# Side-chain swaps in a minibinder against V-type ATP synthase subunit E

The target is subunit E of the V-type ATP synthase from Candidatus Peregrinibacteria, or possibly one domain of that subunit. The site is a mostly helical surface where nonpolar side chains lie among polar and charged ones. The starting binder, 66 residues long, folds into three helices and meets the site mainly with the first two.

Target sequence: MSLQDIHEAIKAQADEEIATLQREYQHTLRRHSEENEREIAEKKRVFRERFKKDVTQERIHRSMQLSLQKRNILLQKKQEILSSVYNQVIDRLCALTADTLKQFLFHCIQQCPENGMVRPAADHARILQTLLVGKSGIVVGESITARGGFLFITGDQERDFTFEHLVFAYLRPATEVETGGRLFSSTV

Starting binder sequence: MSEARERVLEEFEEALREIRRAGRRNSREAKNEALSWAGAVYLAALLDGGEPTERERRFFERAARV

Backbone model:
């Protein structure tokens, strides 16, 4: 056996060991690559499911919020229309003929005590002065800011016969449900 | 019923006849006008302290049909 034969055997064994290590390294890389691909796919799946769930929950939440907002807008519009009707009642009272308005205001005065002071709305001061000529216990005071009618003051007490008060404190509470029913009745 | 109540009713009965004579359609504006007249009539009745008369009830029904 020559020295050259020993060197060739050592080289052949080394080449075989290198080839084995290369095959083992390639198998390790393939295994890690496959593991990473599975991990990435699983993370993508979990993310998609979570994203889908989150989108669904957000759509439900927004749908609920939109429904409440629409309801509130409709309720606000209904209240504006109701208020407009009751403001128009005041306008109709102010637009009565002089004789009818005199009778209306006279009827309000008849609900008052025999003694006191009337503070009229500016537009009704002259009519009220005329109506009070026969009532010596009642004096006409300084005008008030009101659309119509008067305040009646006796001692510490104040009675409000302004058209705003008559309509919004008496008429509206007594009729609001029926008026709303007539204005907003469902038609298909 | 008081003269005030009767005069208010008469005045708005005429106003309602004008809507019908003009052939105004069933609209929110026409309903609002009719209800405002019914409101004025009802307020006059409340101040009188009595129940609505038959004439007032007929007026309310006519106003409702606008």

Every structure and binding effect described here is inferred by computation, and none is an experimental observation. Each trial makes a swap in the parent, meaning the best design up to that point, and is compared with it.

## Trial 1: Val8Tyr

Val8, in the binder's first helix, rests against the target's Leu96. The Val8Tyr variant is predicted to be a much weaker binder than the parent, which stays in place.

The variant has no reliable bound structure, so its contacts are unknown. Tyrosine brings a large ring and a hydroxyl, probably too much for a space suited to a compact nonpolar group.

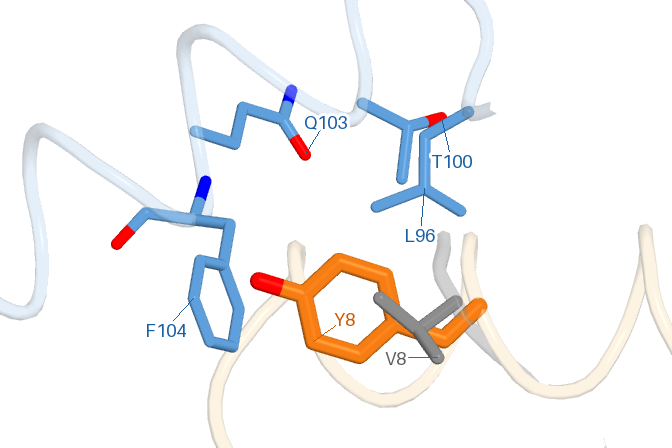
Val8Tyr beside the target's Leu96, Thr100, Gln103 and Phe104, with the old side chain gray, the new one orange and target residues blue, as in all close-ups. Dashes in these pictures mark polar contacts in a single prediction; the text goes by what most predictions agree on, which may be fewer bonds.

## Trial 2: Glu33Arg

Glu33, in the binder's second helix, forms a salt bridge with the target's Arg92. Predicted effect on affinity, Glu33Arg: essentially none. The parent is kept.

The new arginine puts a positive charge near Arg92, and the binder's Arg28 loses contact with the target's Ile81. That even a charge reversal is tolerated suggests the salt bridge contributes little, perhaps because water screens these long, mobile side chains.

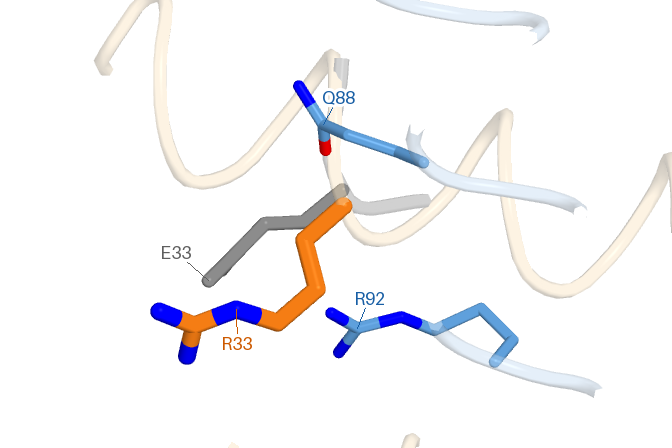
Glu33Arg with the target's Gln88 and Arg92.

## Trial 3: Glu11Trp

Glu11, in the first helix, lies against the target's loop residues Leu96 and Thr97. It hydrogen-bonds to the backbone and side chain of Thr97, and to Thr100. In the prediction, the Glu11Trp variant's binding falls far short of the parent's, and the swap is dropped.

No dependable placement on the target emerges. A bulky indole cannot stand in for a carboxylate that accepts several hydrogen bonds, which likely accounts for the loss.

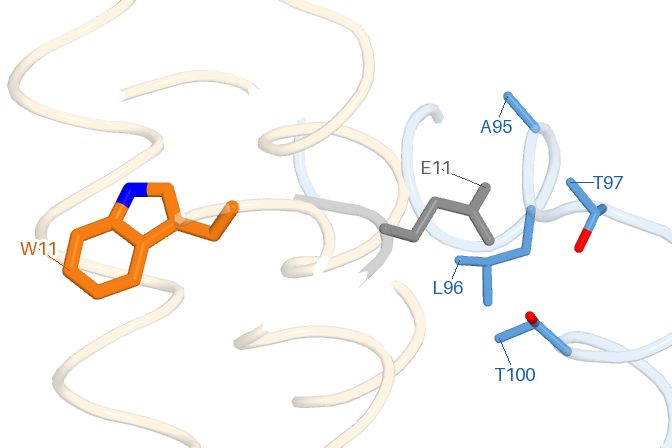
Glu11Trp, laid onto the parent's pose, with the target's Ala95, Leu96, Thr97 and Thr100.

## Trial 4: Ser36Val

Ser36, in the second helix, touches the target's Gln88 and Val89 and hydrogen-bonds to Arg92. Ser36Val is expected to render the binder far less potent at binding the target, so the serine stays.

How the variant would sit is uncertain. Valine removes the hydroxyl, adds branched bulk and is poorly suited to helices, and any of these could be responsible.

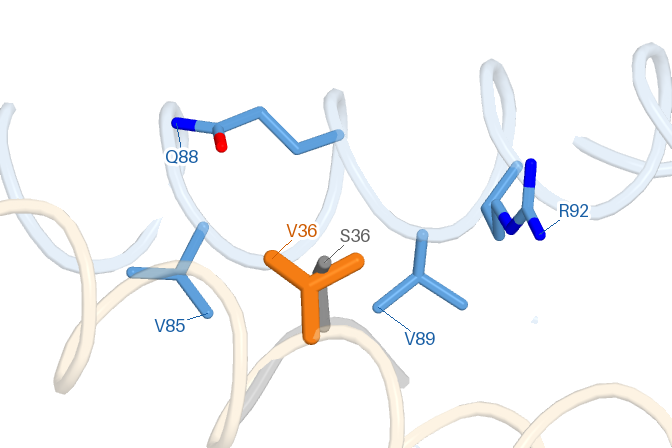
Ser36Val among the target's Val85, Gln88, Val89 and Arg92.

## Trial 5: Ala63Val

Ala63, in the binder's third helix, makes no lasting contact with the target. The computed verdict on Ala63Val is beneficial, and the variant becomes the parent.

Val63 also stays off the target, and the binder's Arg28 loses its contact with the target's Ile81. The contacts do not explain the gain. Better packing within the binder is one possibility.

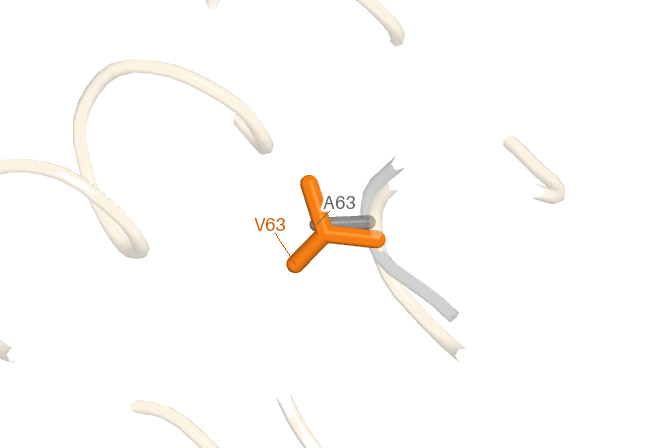
Ala63Val, with no target residue near enough to be drawn.

## Trial 6: Ala4Asn

Ala4, near the start of the first helix, sits against the target's Gln103 and His107 in the current parent. The Ala4Asn variant is modelled as a far weaker binder than the parent and is set aside.

It yields no trustworthy complex. Although the neighboring target residues are polar, the helix may approach them so closely that there is room for little more than a methyl group.

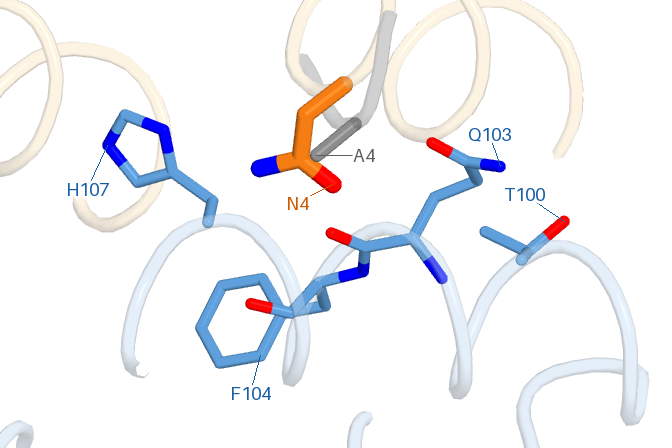
Ala4Asn with the target's Thr100, Gln103, Phe104 and His107.

## Trial 7: Gly39Leu

Gly39, in the middle of the second helix, only grazes the target's Val89 and Leu171. Predicted effect on affinity, Gly39Leu: beneficial. The new parent carries Ala63Val + Gly39Leu.

Leu39 nestles against the target's Tyr86, Val89, Leu171 and Thr175, and the binder's Leu35 gains contact with the target's Val85. The binder's Lys31 gives up a hydrogen bond to the backbone of the target's Arg182, and Ser36 no longer touches Val89. Leucine appears to fill a largely hydrophobic hollow that glycine leaves empty. It also favors a helix much more than glycine does.

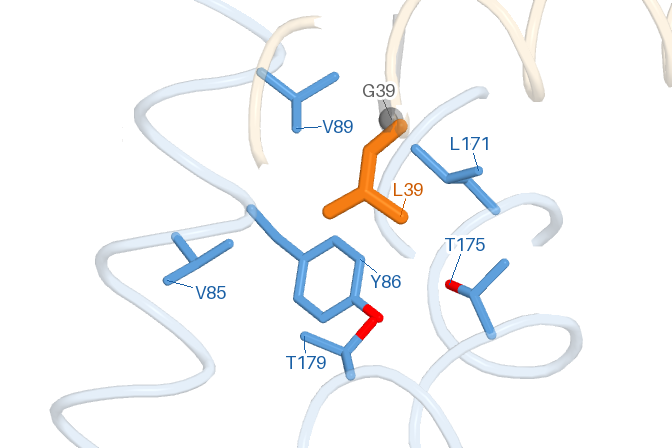
Gly39Leu among the target's Val85, Tyr86, Val89, Leu171, Thr175 and Thr179.

## Trial 8: Val8Glu

In this parent, the binder's Val8 just brushes the target's Leu96, Thr100 and Phe104. The Val8Glu variant's predicted binding underperforms the parent's by a wide margin, and the valine is retained.

No convincing bound arrangement is found. Glutamate would bring a charge between mostly nonpolar surfaces with no evident partner to offset the loss of water. A position can be sensitive even when its existing contacts are light.

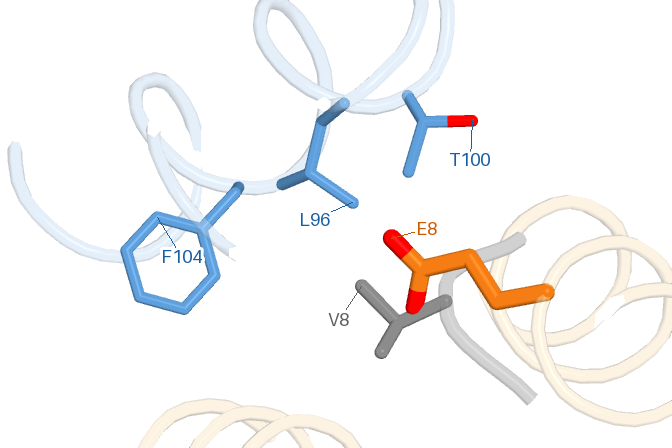
Val8Glu facing the target's Leu96, Thr100 and Phe104.

## Trial 9: Val8Ile

The same Val8, lightly touching the target's Leu96, Thr100 and Phe104, is lengthened by one carbon. Val8Ile is expected to leave the binder about as potent at binding the target as before, and the parent is unchanged.

Ile8 makes fuller contact with Leu96 and Phe104, to no apparent advantage. Together with the tyrosine and glutamate results, this suggests that the position needs a modest aliphatic side chain, and that either valine or isoleucine will serve.

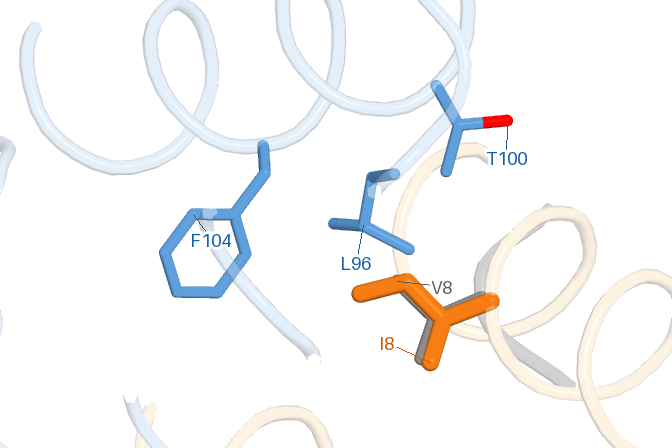
Val8Ile next to the target's Leu96, Thr100 and Phe104.

## Trial 10: Leu39Phe

The binder's Leu39 occupies the space lined by the target's Tyr86, Val89, Leu171 and Thr175. The computed verdict on Leu39Phe is strongly detrimental, so leucine remains.

The variant cannot be placed on the target with confidence. Phenylalanine is hydrophobic too, but its rigid ring is probably too large or too flat for the hollow.

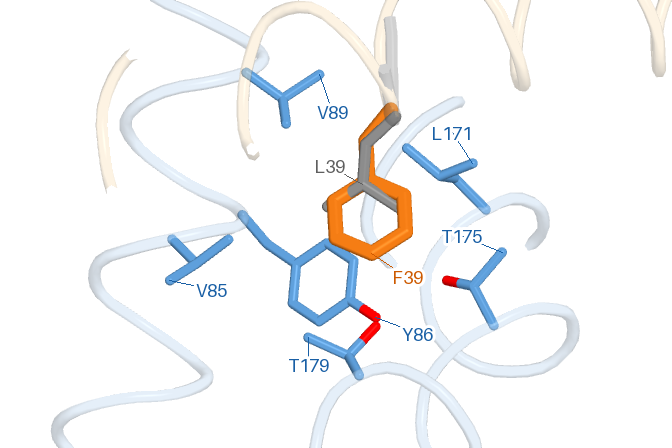
Leu39Phe with the target's Tyr86, Val89, Leu171 and Thr175 and their neighbors.

## Trial 11: Leu39Thr

Here Leu39, in contact with the target's Tyr86, Val89, Leu171 and Thr175, gives way to a smaller, polar residue. The Leu39Thr variant is predicted to bind much more weakly than the parent and is not kept.

Its bound structure is unresolved. Small size alone is an unlikely explanation, since designs with glycine here still dock. Threonine may bury an unpaired hydroxyl or crowd the interface by branching close to the backbone, while failing to fill the space as leucine does.

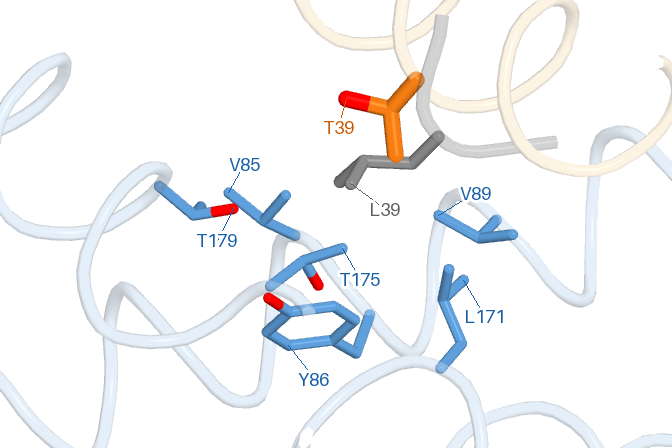
Leu39Thr, laid onto the parent's pose, near the target's Tyr86, Val89, Leu171 and Thr175.

## Trial 12: Leu47Ala

Leu47, toward the end of the second helix, leans on the target's Phe104 and Leu166, and its backbone hydrogen-bonds to Gln111. Expected effect on affinity, Leu47Ala: severely detrimental. The parent stands.

There is no reliable complex to inspect. Alanine could in principle make the same backbone bond, so the likelier cause is the loss of leucine's fit against the hydrophobic patch.

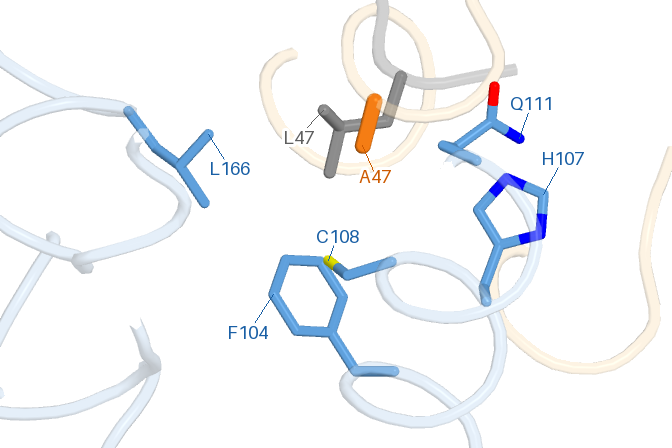
Leu47Ala with the target's Phe104, His107, Cys108, Gln111 and Leu166.

## Trial 13: Leu35Gln

Leu35, in the second helix, contacts the target's Val85 and Leu183. The Leu35Gln variant's modelled binding lags far behind the parent's, and the swap is discarded.

The variant settles into no dependable position. Glutamine is close to leucine in size, but its amide would find no hydrogen-bonding partner in those aliphatic side chains, so polarity is the probable cause.

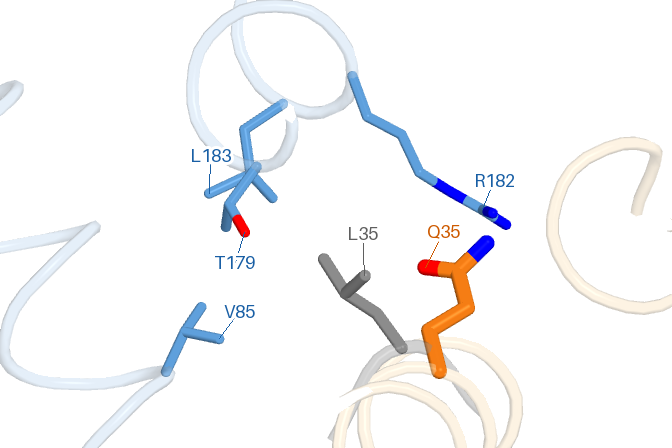
Leu35Gln, laid onto the parent's pose, with the target's Val85, Thr179, Arg182 and Leu183.

## Trial 14: Leu47Phe

The binder's Leu47 touches the target's Phe104 and Leu166 and makes a backbone hydrogen bond to Gln111. Leu47Phe is predicted to render the binder much less potent at binding the target, and is not carried forward.

Phe47 keeps Phe104 and Leu166 and reaches His107 and Cys108 as well, but the bond to Gln111 disappears. Elsewhere, the binder's Glu11 and Ser36 gain contact with the target's Thr100 and Val89, respectively. The ring may push the end of the helix out of position. Since alanine also fares poorly, the site seems to call for leucine's size and shape.

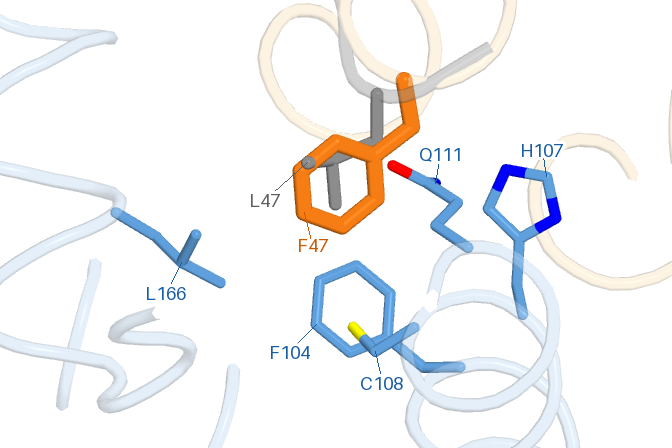
Leu47Phe among the target's Phe104, His107, Cys108, Gln111 and Leu166.

## Trial 15: Glu11Asp

The binder's Glu11 rests on the target's Leu96 and Thr97 and hydrogen-bonds to Thr97 and Thr100. The computed verdict on Glu11Asp is heavily detrimental, so glutamate stays.

Asp11 keeps those interactions and also packs against Thr100. The binder's Val8 settles onto Thr100, Glu33 forms a salt bridge with the target's Arg92 that this parent lacks, and Ser36 touches Val89 but loses its hydrogen bond to Arg92. These changes do not readily explain so large a drop. The shorter side chain may have to draw the helix inward to reach its partners, which, with the tryptophan result, suggests that both the carboxylate and its reach matter.

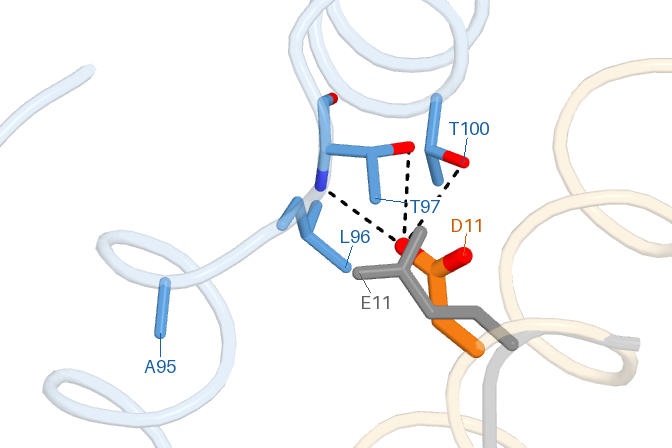
Glu11Asp beside the target's Ala95, Leu96, Thr97 and Thr100.

## Trial 16: Ala4Val

The binder's Ala4 lies against the target's Gln103 and His107. The Ala4Val variant is expected to be a considerably weaker binder than the parent, which is retained.

Val4 keeps both neighbors and adds Phe104, while the binder's Glu11 and Ser36 pick up the target's Thr100 and Val89. The added contacts do not account for the result. Because polar asparagine and nonpolar valine both do badly, the likely constraint is size, or alanine's stronger preference for a helix.

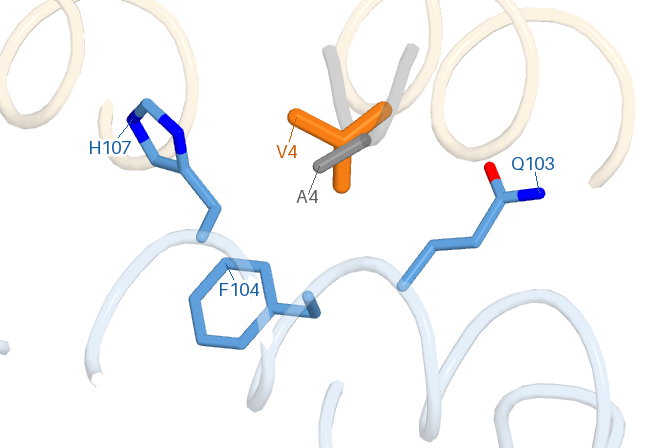
Ala4Val with the target's Gln103, Phe104 and His107.

## Trial 17: Phe12Leu

Phe12, in the first helix, lies against the target's Arg92 and Leu96. Predicted effect on affinity, Phe12Leu: detrimental. The parent keeps its phenylalanine.

Leu12 makes no consistent contact with the target. The binder's Ser36 and Asp48 newly touch the target's Val89 and His107, evidently without making up the difference. The aromatic ring probably supplies reach and a broad packing surface that leucine lacks.

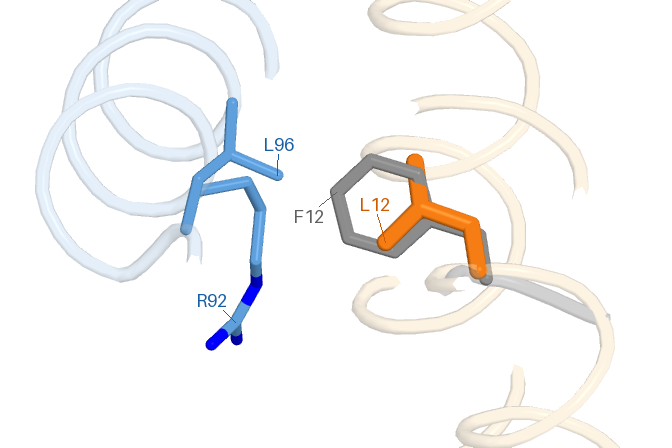
Phe12Leu with the target's Arg92 and Leu96.

## Trial 18: Ile19Leu

Ile19, farther along the first helix, has no persistent contact with the target. The Ile19Leu variant's predicted binding outperforms the parent's, and the swap is adopted.

Leu19 does not engage the target either, so contacts offer no explanation. Leucine suits a helix better than isoleucine and may steady the binder's own fold.

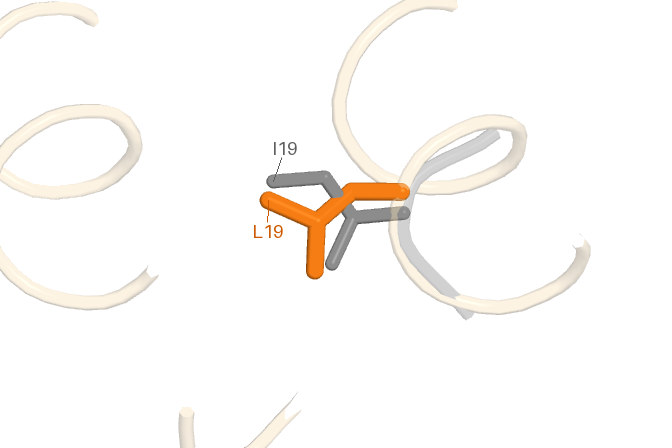
Ile19Leu, with no target residue close enough to be shown.

## The design with Ile19Leu + Gly39Leu + Ala63Val

The best design overall carries these three swaps. It is predicted to bind far better than the starting binder, and its interface is modelled with confidence.

Final binder sequence: MSEARERVLEEFEEALRELRRAGRRNSREAKNEALSWALAVYLAALLDGGEPTERERRFFERVARV

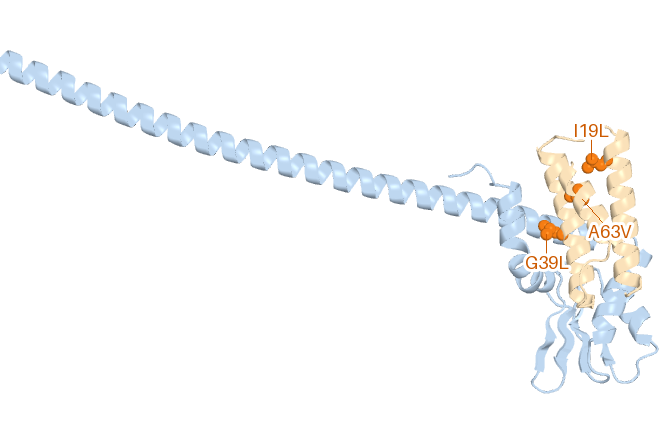
The whole final complex, with the target pale blue, the binder pale orange and the side chains that differ from the start as orange spheres.

## What this target wants from a binder

The predictions favor a well-fitted hydrophobic face on the binder's second helix: Leu35 against the target's Val85 and Leu183, Leu39 in the hollow between Tyr86, Val89, Leu171 and Thr175, and Leu47 against Phe104. The binder's Tyr42, Leu43 and Leu46 extend this face over the target's Leu171, though they are untested. Ser36 is best left as a small hydrogen-bonding partner for the target's Arg92.

On the first helix, the predictions favor alanine at position 4, valine or isoleucine at 8, an aromatic ring at 12 against the target's Arg92 and Leu96, and a full-length glutamate at 11 to bond with Thr97 and Thr100. The charge at binder position 33 appears to matter little. Away from the interface, Leu19 and Val63 are favored for reasons that remain uncertain.

The swaps to avoid, by these predictions, put polar groups at binder positions 8, 35 or 39, rings at 8, 11, 39 or 47, or extra bulk at 4 or 36, or else shorten the side chains at 11, 12 or 47. Matching size and chemistry to each spot counts for more than adding contacts.